# Side-chain replacements in a nanobody against a WYL domain-containing protein

The target was a WYL domain-containing protein from Deferribacterales.

Target sequence: MLLNLHERVRVGAVFDSSPKPVWFSLSGEKVVVKEICYRWKERSGSDIIHKYTVTDGFNVFELSFSAMDACWYLEAMDEGDGK

Starting nanobody, numbered sequentially along the chain: QVQLVESGGALVQPGGSLRLSCAASGFTLKNPNVRWYRQAPGKEREWVAAISRDGGYTTYEDSVKGRFTISRDDARNTVYLQMNSLKPEDTAVYYCAAKLFGFDSRGRLIGTATHWGQGTQVTVSS

Structure prediction before any mutation:
Amino acid sequence: MLLNLHERVRVGAVFDSSPKPVWFSLSGEKVVVKEICYRWKERSGSDIIHKYTVTDGFNVFELSFSAMDACWYLEAMDEGDGK
Amino acid sequence: QVQLVESGGALVQPGGSLRLSCAASGFTLKNPNVRWYRQAPGKEREWVAAISRDGGYTTYEDSVKGRFTISRDDARNTVYLQMNSLKPEDTAVYYCAAKLFGFDSRGRLIGTATHWGQGTQVTVSS
Repeated sequence: MLLNLHERVRVGAVFDSSPKPVWFSLSGEKVVVKEICYRWKERSGSDIIHKYTVTDGFNVFELSFSAMDACWYLEAMDEGDGK
Repeated sequence: QVQLVESGGALVQPGGSLRLSCAASGFTLKNPNVRWYRQAPGKEREWVAAISRDGGYTTYEDSVKGRFTISRDDARNTVYLQMNSLKPEDTAVYYCAAKLFGFDSRGRLIGTATHWGQGTQVTVSS
């Protein structure tokens, strides 16, 4: 089942011309980003939201980064069984 | 039409070995993440092993590490679970499952689905 969220999440990222997520924390566990499947941007008022669909090789997650807030969010994930 | 069919379950003595197969039809196993689960009588279904989309990464539940090996044969569209050093507590119905993800045109995650096989019985005699 798809779970839609908007929860603040701790993300390790590399910043070059734009942020690139490398890992994030989920329920106290580190999830390593094996691949960024898709990336795009959305405008939210005066803010630019960087959007990412990522995988750890097993599950898929949607992450976002608010330029104004300088914060990362977990936007969507599968609410199926864990590993 | 999407189907997963497990086979290879049998009655074995403790210390024995079995190889389970999970054959897919109607879709390619290479793209979806494939997992093995098991359900013992009176218990909740539990995860056992998983293999990544490209086959380069495998992971196992702690109690089967070193005894079970998951593998994939893309030419046969089949995933295997090699089970060695079997114990009575491994007695269960074993299921394979494929997790599929749906995306919109931008790449937003908009859907998920899990396809289950019907299961194959493994019995390790006590």

All structures and binding outcomes described here were computational predictions, and none was measured experimentally.

## 1. Phe101 to Pro and Gly111 to Pro

In the starting nanobody's CDR3, Phe101 lay against target Asn59 and Val60, while Gly111 only grazed target Leu2. Replacing both with proline was computed to be unfavorable, so the starting sequence remained the working design. Pro111 gained a firmer contact with Leu2, but Pro101 reached only Val60, and binder Arg35 and Thr112 lost hydrogen bonds to the target. Either removing the ring or constraining the loop could have been responsible.

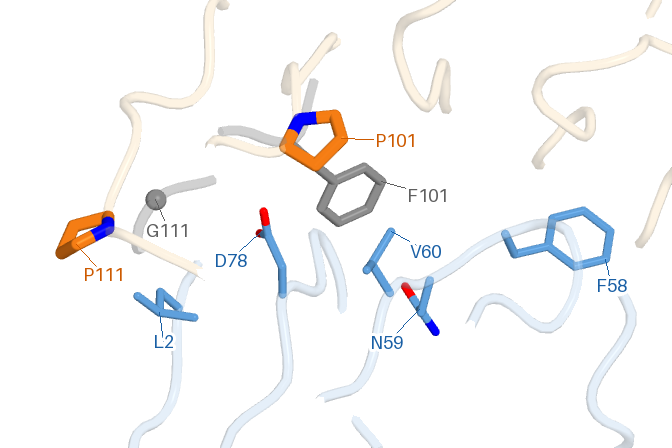
Phe101 to Pro and Gly111 to Pro near target Leu2, Asn59 and Val60, with old side chains in gray, new ones in orange and target residues in blue. In every panel, a dashed line is a polar contact in that particular model; only those that persist from model to model count as bonds in the text.

## 2. Tyr57 to Lys and Leu109 to Glu

Tyr57 in CDR2 touched target Phe58, and Leu109 in CDR3 sat among target Leu2, Val60, Ala76 and Met77. Predicted affinity fell sharply with the charged replacements, which were discarded. The nanobody could not be placed reliably on the target. Burying a carboxylate in a nonpolar patch was a plausible penalty, although Lys57 may also have contributed.

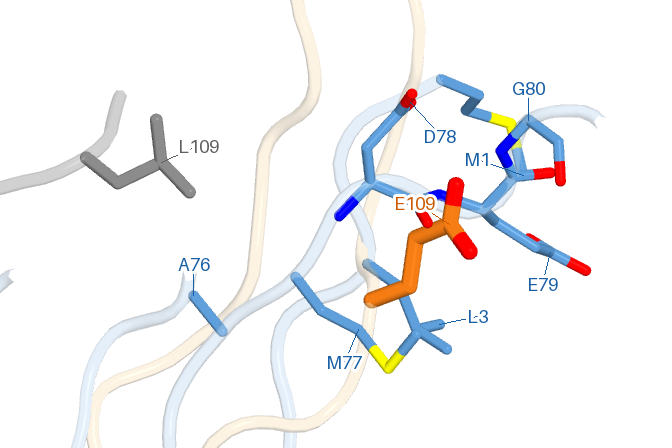
Leu109 to Glu, overlaid on the earlier pose, near target Ala76, Met77 and Asp78.

## 3. Asn33 to Leu and Phe103 to Leu

Asn33 in CDR1 hydrogen-bonded to the backbone of target Gly57 and touched Phe58 beside it. Phe103 in CDR3 covered target Tyr38, Thr53 and Val60. The design with both leucines was predicted to bind worse and was set aside. Leu33 met target Thr55 instead of the former partners, Leu103 scarcely reached Thr53, and contacts around Phe58 rearranged. Poorer coverage at position 103 may have mattered, but its effect was not isolated.

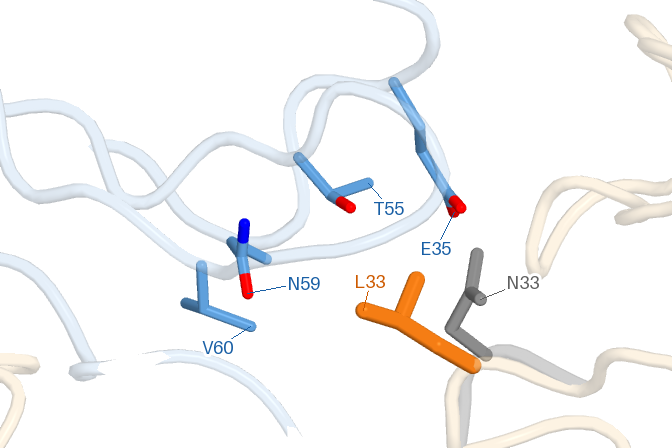
Asn33 to Leu near target Glu35, Thr55 and Val60, with the old binder overlaid on the new pose.

## 4. Tyr57 to Leu and Thr112 to Val

Binder Tyr57 rested against target Phe58, and Thr112 in CDR3 touched and hydrogen-bonded to target Asp78. Predicted affinity rose, and this became the working design. Leu57 preserved the Phe58 contact, while Val112 gave up the hydrogen bond, stayed against Asp78 and also reached target Leu2. Valine resembles threonine with a methyl in place of the hydroxyl, so added nonpolar contact may have outweighed the lost bond. Neither replacement was tested alone.

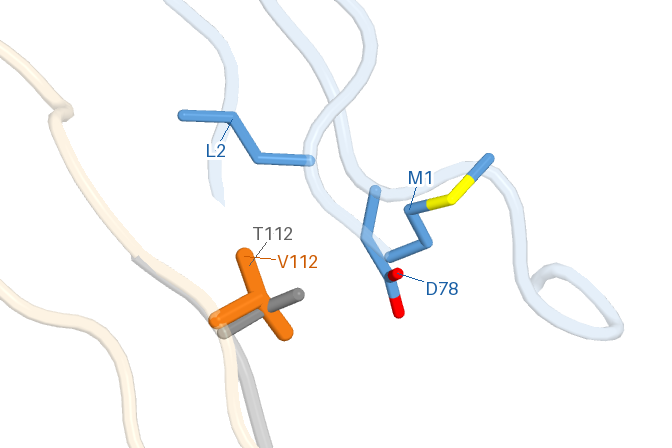
Thr112 to Val beside target Met1, Leu2 and Asp78.

## 5. Arg108 to Trp and Val112 to Tyr

Arg108 in CDR3 lay against target Trp40 and formed salt bridges with target Glu42 and Glu62, close to the like charge of Lys51. Binder Val112 contacted target Leu2 and Asp78. The aromatic pair was computed to be highly unfavorable and was not retained. No dependable binding geometry emerged. Loss of the arginine's charge, crowding at position 112, or both could have accounted for this.

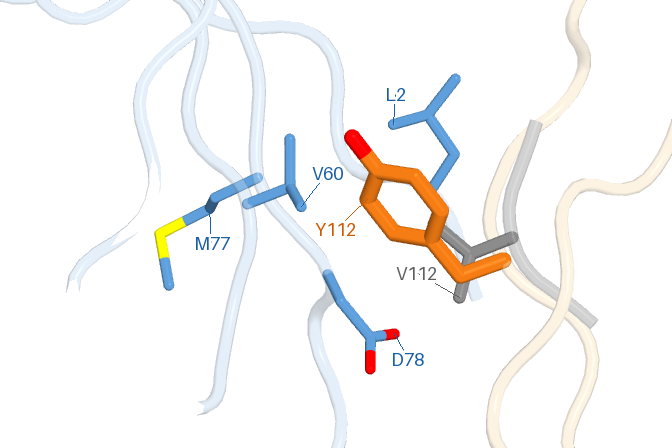
Val112 to Tyr, overlaid on the earlier pose, near target Leu2, Val60, Met77 and Asp78.

## 6. Ala50 to Val and Arg108 to Tyr

Ala50 in CDR2 touched target Phe58, while binder Arg108 bridged target Glu42 and Glu62 beside Trp40. This design was expected to be a much weaker binder, and the working design stood. Its position on the target was uncertain. A second poor result without Arg108 suggested that the glutamates needed a cationic partner, though the branched Val50 might also have crowded Phe58.

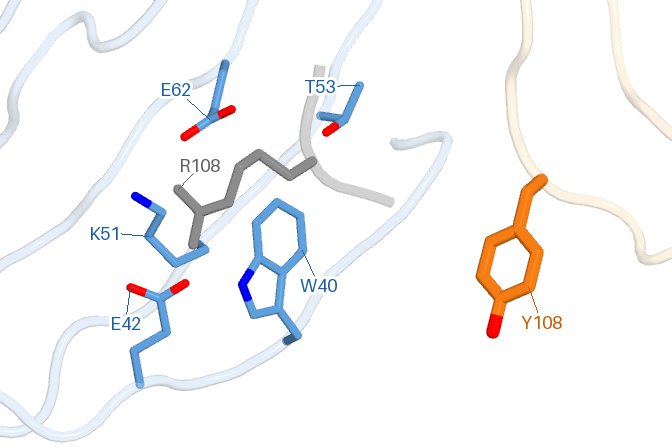
Arg108 to Tyr, overlaid on the earlier pose, near target Trp40, Glu42, Lys51 and Glu62.

## 7. Asn33 to Phe and Val112 to Ile

In the working design, binder Asn33 touched target Phe58 and hydrogen-bonded to its backbone, and binder Val112 met target Leu2 and Asp78. Together the replacements were predicted to stabilize the complex, and both were carried forward. Phe33 spread across target Gly57, Phe58 and Val60, Ile112 kept the valine's partners, and binder Phe101 now reached Asp78. Broader nonpolar contact probably offset the hydrogen bonds lost at binder positions 33 and 53, but the share of each replacement was unknown.

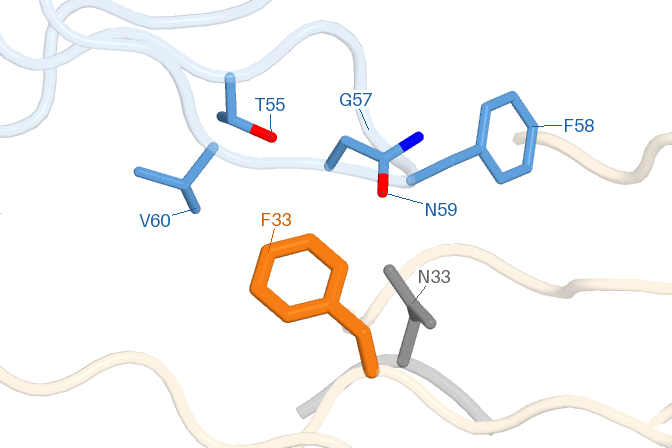
Asn33 to Phe beside target Gly57, Phe58 and Val60.

## 8. Gly107 to Ala

Gly107 in CDR3 hydrogen-bonded through its backbone to target Thr53. Adding just a methyl group made predicted affinity fall steeply, so glycine was kept. Ala107 preserved the bond and touched target Tyr38 and Trp40, but binder Lys99 and Phe101 lost close contact with target Asp78, as did binder Arg35 with target Asp81. The loop may have shifted to accommodate the methyl, or it may have needed a backbone conformation that favored glycine.

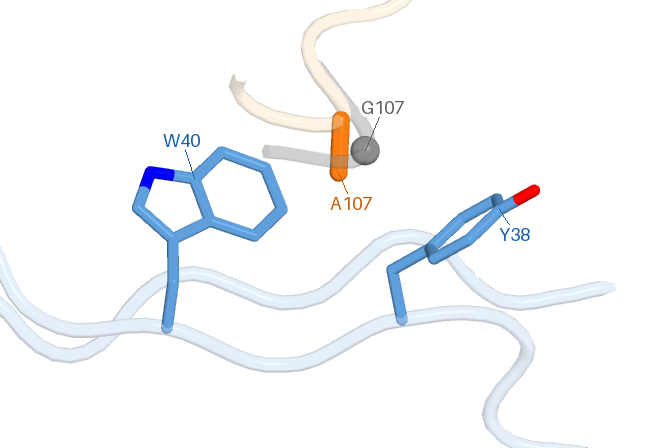
Gly107 to Ala beside target Tyr38 and Trp40.

## 9. Ile112 to Phe

Binder Ile112 sat against target Leu2 and Asp78. With phenylalanine there, the nanobody was predicted to bind worse, and isoleucine stayed. Phe112 kept both partners and added target Met1, so the contacts alone did not explain the decline. A compact, branched side chain may have fitted this site better than a flat ring.

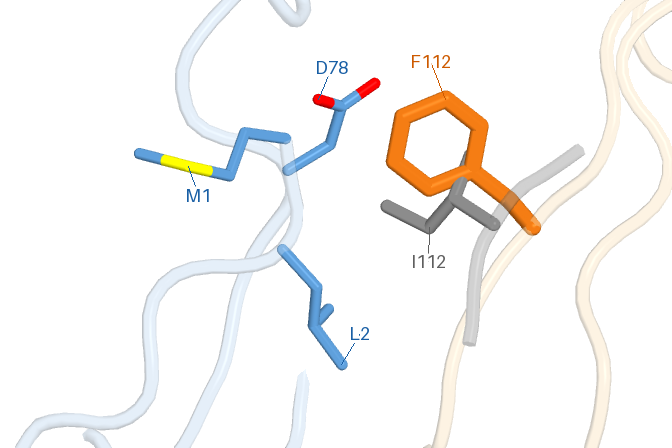
Ile112 to Phe beside target Met1, Leu2 and Asp78.

## 10. Thr59 to Tyr and Gly107 to Val

Thr59 in CDR2 contacted target Phe58, and the backbone of binder Gly107 bonded to target Thr53. The pair was predicted to destabilize the complex severely and was dropped. The modelled arrangement was too uncertain to assign contacts. Because alanine had already been poorly tolerated at position 107, the larger valine was a likely cause, although an effect of Tyr59 could not be excluded.

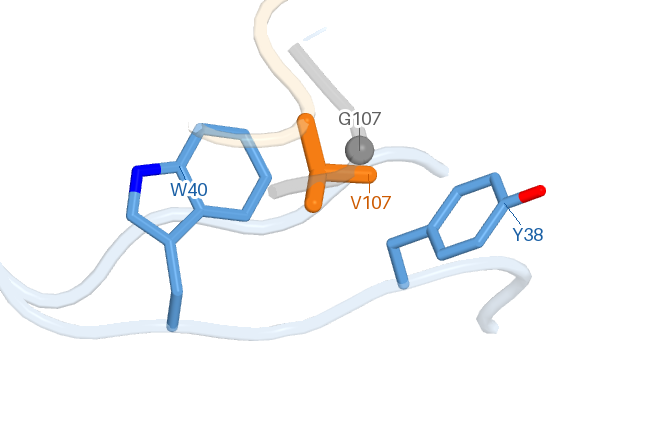
Gly107 to Val beside target Tyr38 and Trp40.

## 11. Phe101 to Leu

Binder Phe101 spanned target Asn59, Val60 and Asp78. Leucine gave a design expected to be a far weaker binder, which was not pursued. No reliable placement on the target was found. Since leucine is also nonpolar, hydrophobicity alone appeared insufficient. The ring's size and flat shape probably helped to fill the interface or support CDR3.

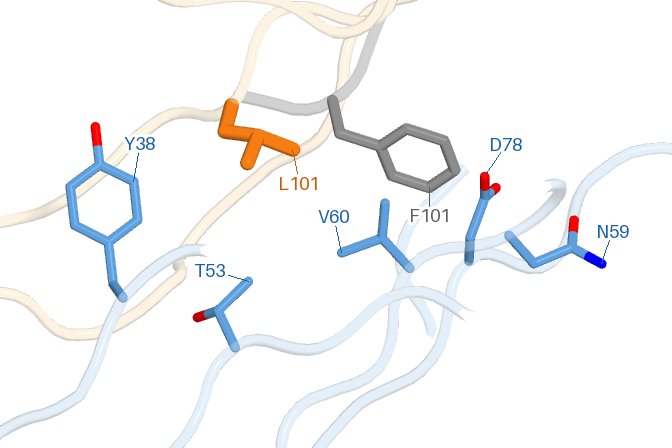
Phe101 to Leu near target Asn59, Val60 and Asp78.

## 12. Ser52 to Leu

Ser52 in CDR2 lay against target Gly57. Its replacement by leucine was computed to be strongly unfavorable, leaving the working design unchanged. Leu52 still touched Gly57, but binder Leu57 left target Phe58, against which binder Arg35 and Trp47 now settled. Arg35 also lost its hydrogen bond to target Asn59. The bulkier, nonpolar side chain seemed to have shifted how the nanobody sat on this loop.

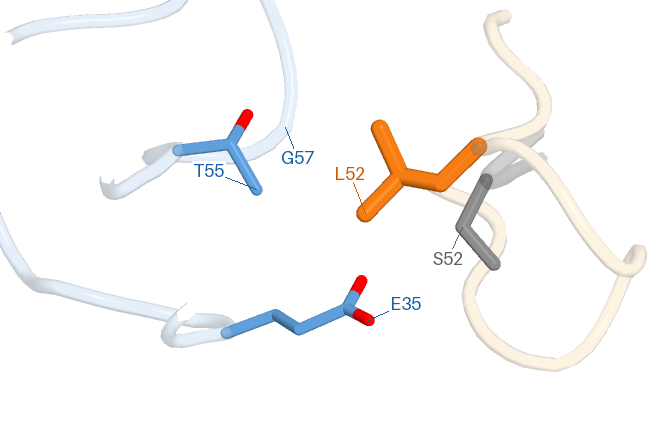
Ser52 to Leu near target Glu35, Thr55 and Gly57, with the old binder overlaid on the new pose.

## 13. Ser52 to Asp

The same binder serine, next to target Gly57, was replaced by aspartate. The result was predicted to bind better and became the working design. Asp52 kept the Gly57 contact and formed a salt bridge with target Lys34, although binder Arg35 lost one with target Asp81. This single replacement suggested that a short acidic side chain could engage the lysine without the disturbance seen with leucine.

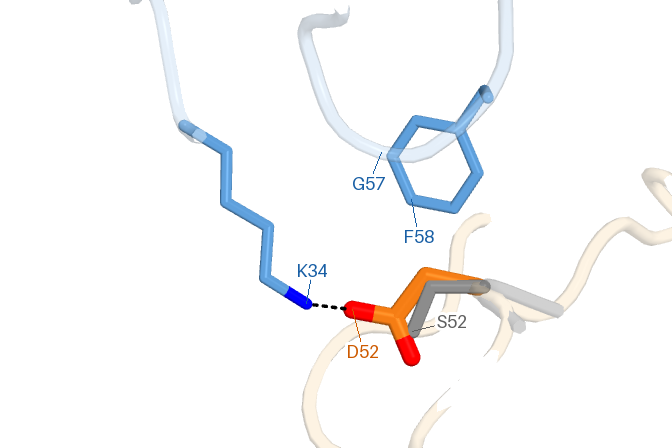
Ser52 to Asp beside target Lys34, Gly57 and Phe58.

## 14. Phe33 to Trp and Arg108 to His

Binder Phe33 covered target Gly57, Phe58 and Val60, and binder Arg108 paired with target Glu42 and Glu62 alongside Trp40. Predicted affinity fell markedly, and neither replacement was kept. Trp33 still touched Phe58 and Val60 and hydrogen-bonded to the Gly57 backbone. His108 remained against Trp40 but offered the glutamates hydrogen bonds in place of salt bridges. Histidine is mostly neutral, so lost charge was a likely explanation, though the larger Trp33 may have added to the cost.

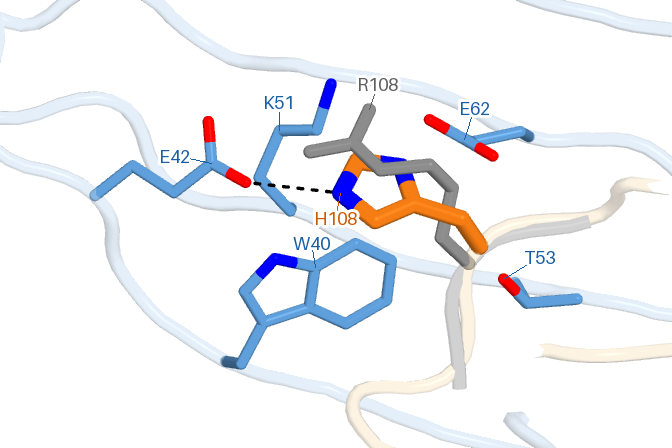
Arg108 to His near target Trp40, Glu42, Lys51 and Glu62.

## 15. Thr58 to Ile and Lys99 to His

Thr58 in CDR2 only brushed target Phe58, whereas Lys99 in CDR3 lay against target Asp78 and formed a salt bridge with it. The design was predicted to bind much worse and was discarded. Ile58 remained peripheral, while His99 lost the salt bridge and hardly reached Asp78. Binder Arg35 also lost its hydrogen bond to the backbone of target Lys83. These changes pointed tentatively to position 99.

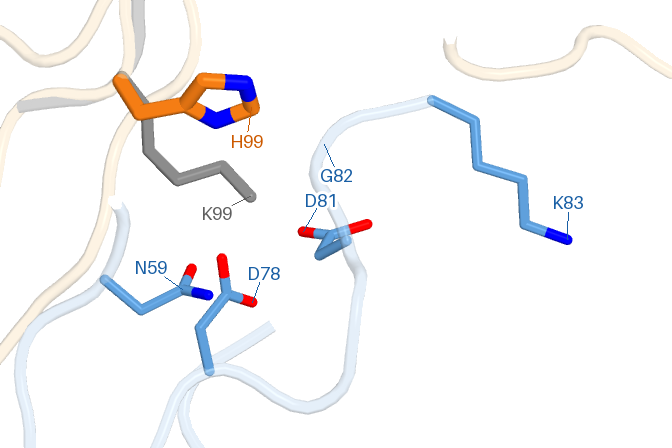
Lys99 to His near target Asn59, Asp78, Asp81 and Lys83.

## 16. Gly107 to Arg

Binder Gly107, whose backbone bonded to target Thr53, was next replaced by arginine. This was predicted to destabilize the complex greatly, and glycine again stayed. Arg107 maintained the bond and contacted target Tyr38 and Trp40, while neighboring binder Arg106 lost its contact with Trp40. Together with the alanine and valine designs, this suggested that the loop accommodated side chains poorly here, even when they made new contacts.

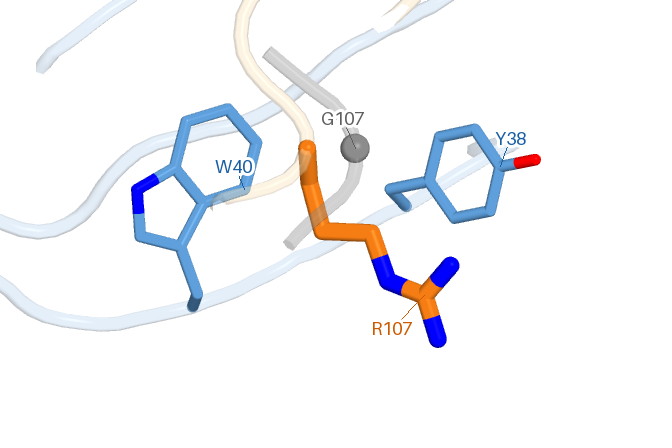
Gly107 to Arg beside target Tyr38 and Trp40.

## 17. Lys99 to His

Binder Lys99, the salt-bridge partner of target Asp78, was now replaced with binder Thr58 left intact. The replacement was computed to be highly unfavorable on its own and was not adopted. His99 made no persistent contact with the target. Binder Arg35 exchanged its bond to the backbone of target Lys83 for a salt bridge with target Asp81, which evidently did not compensate. Histidine probably lacked both the reach and the charge to engage Asp78.

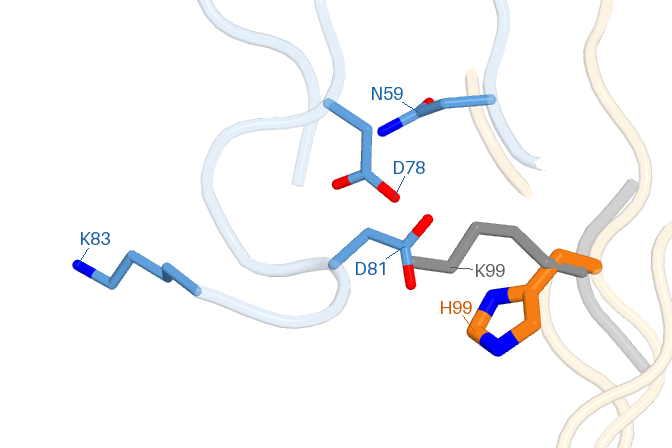
Lys99 to His near target Asn59, Asp78, Asp81 and Lys83.

## Final design

Design 13 was the best overall and was expected to be a far stronger binder than the starting nanobody, with a confidently modelled interface. Its net replacements were Asn33 to Phe, Ser52 to Asp, Tyr57 to Leu and Thr112 to Ile.

Final sequence: QVQLVESGGALVQPGGSLRLSCAASGFTLKNPFVRWYRQAPGKEREWVAAIDRDGGLTTYEDSVKGRFTISRDDARNTVYLQMNSLKPEDTAVYYCAAKLFGFDSRGRLIGIATHWGQGTQVTVSS

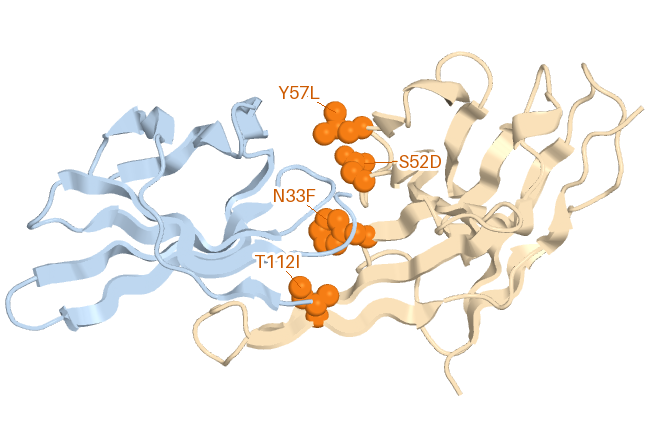
The whole final complex, with the target in pale blue, the binder in pale orange and side chains that differ from the start as orange spheres.

## What the predictions favored

The predictions favored a CDR3 that covered the target's strands with well-fitted nonpolar side chains. Binder Phe101, Phe103 and Leu109 gathered around target Val60, with the clearest evidence for an aromatic ring at position 101. Valine or isoleucine at binder position 112 reached target Leu2, while binder Phe33 and Leu57 joined Ala50 and Thr59 around target Phe58. The gains at positions 33, 57 and 112 all came from paired replacements, so those individual preferences were less certain.

Around these contacts, the predictions favored complementary charges: binder Lys99 for target Asp78, binder Asp52 for target Lys34, and binder Arg108 for target Glu42 and Glu62. Single replacements supported the first two, whereas Arg108 was only ever replaced alongside another residue.

The changes to avoid, by these predictions, were adding a side chain at binder Gly107, substituting leucine at position 52 or 101, placing an aromatic ring at 112 and removing the positive charge at 99. Paired replacements also argued against a neutral residue at 108 or an acidic one at 109. Extra contacts alone did not ensure higher predicted affinity, and the favored designs left the CDR3 glycine at 107, its aromatic rings and the salt bridges of Lys99 and Arg108 in place.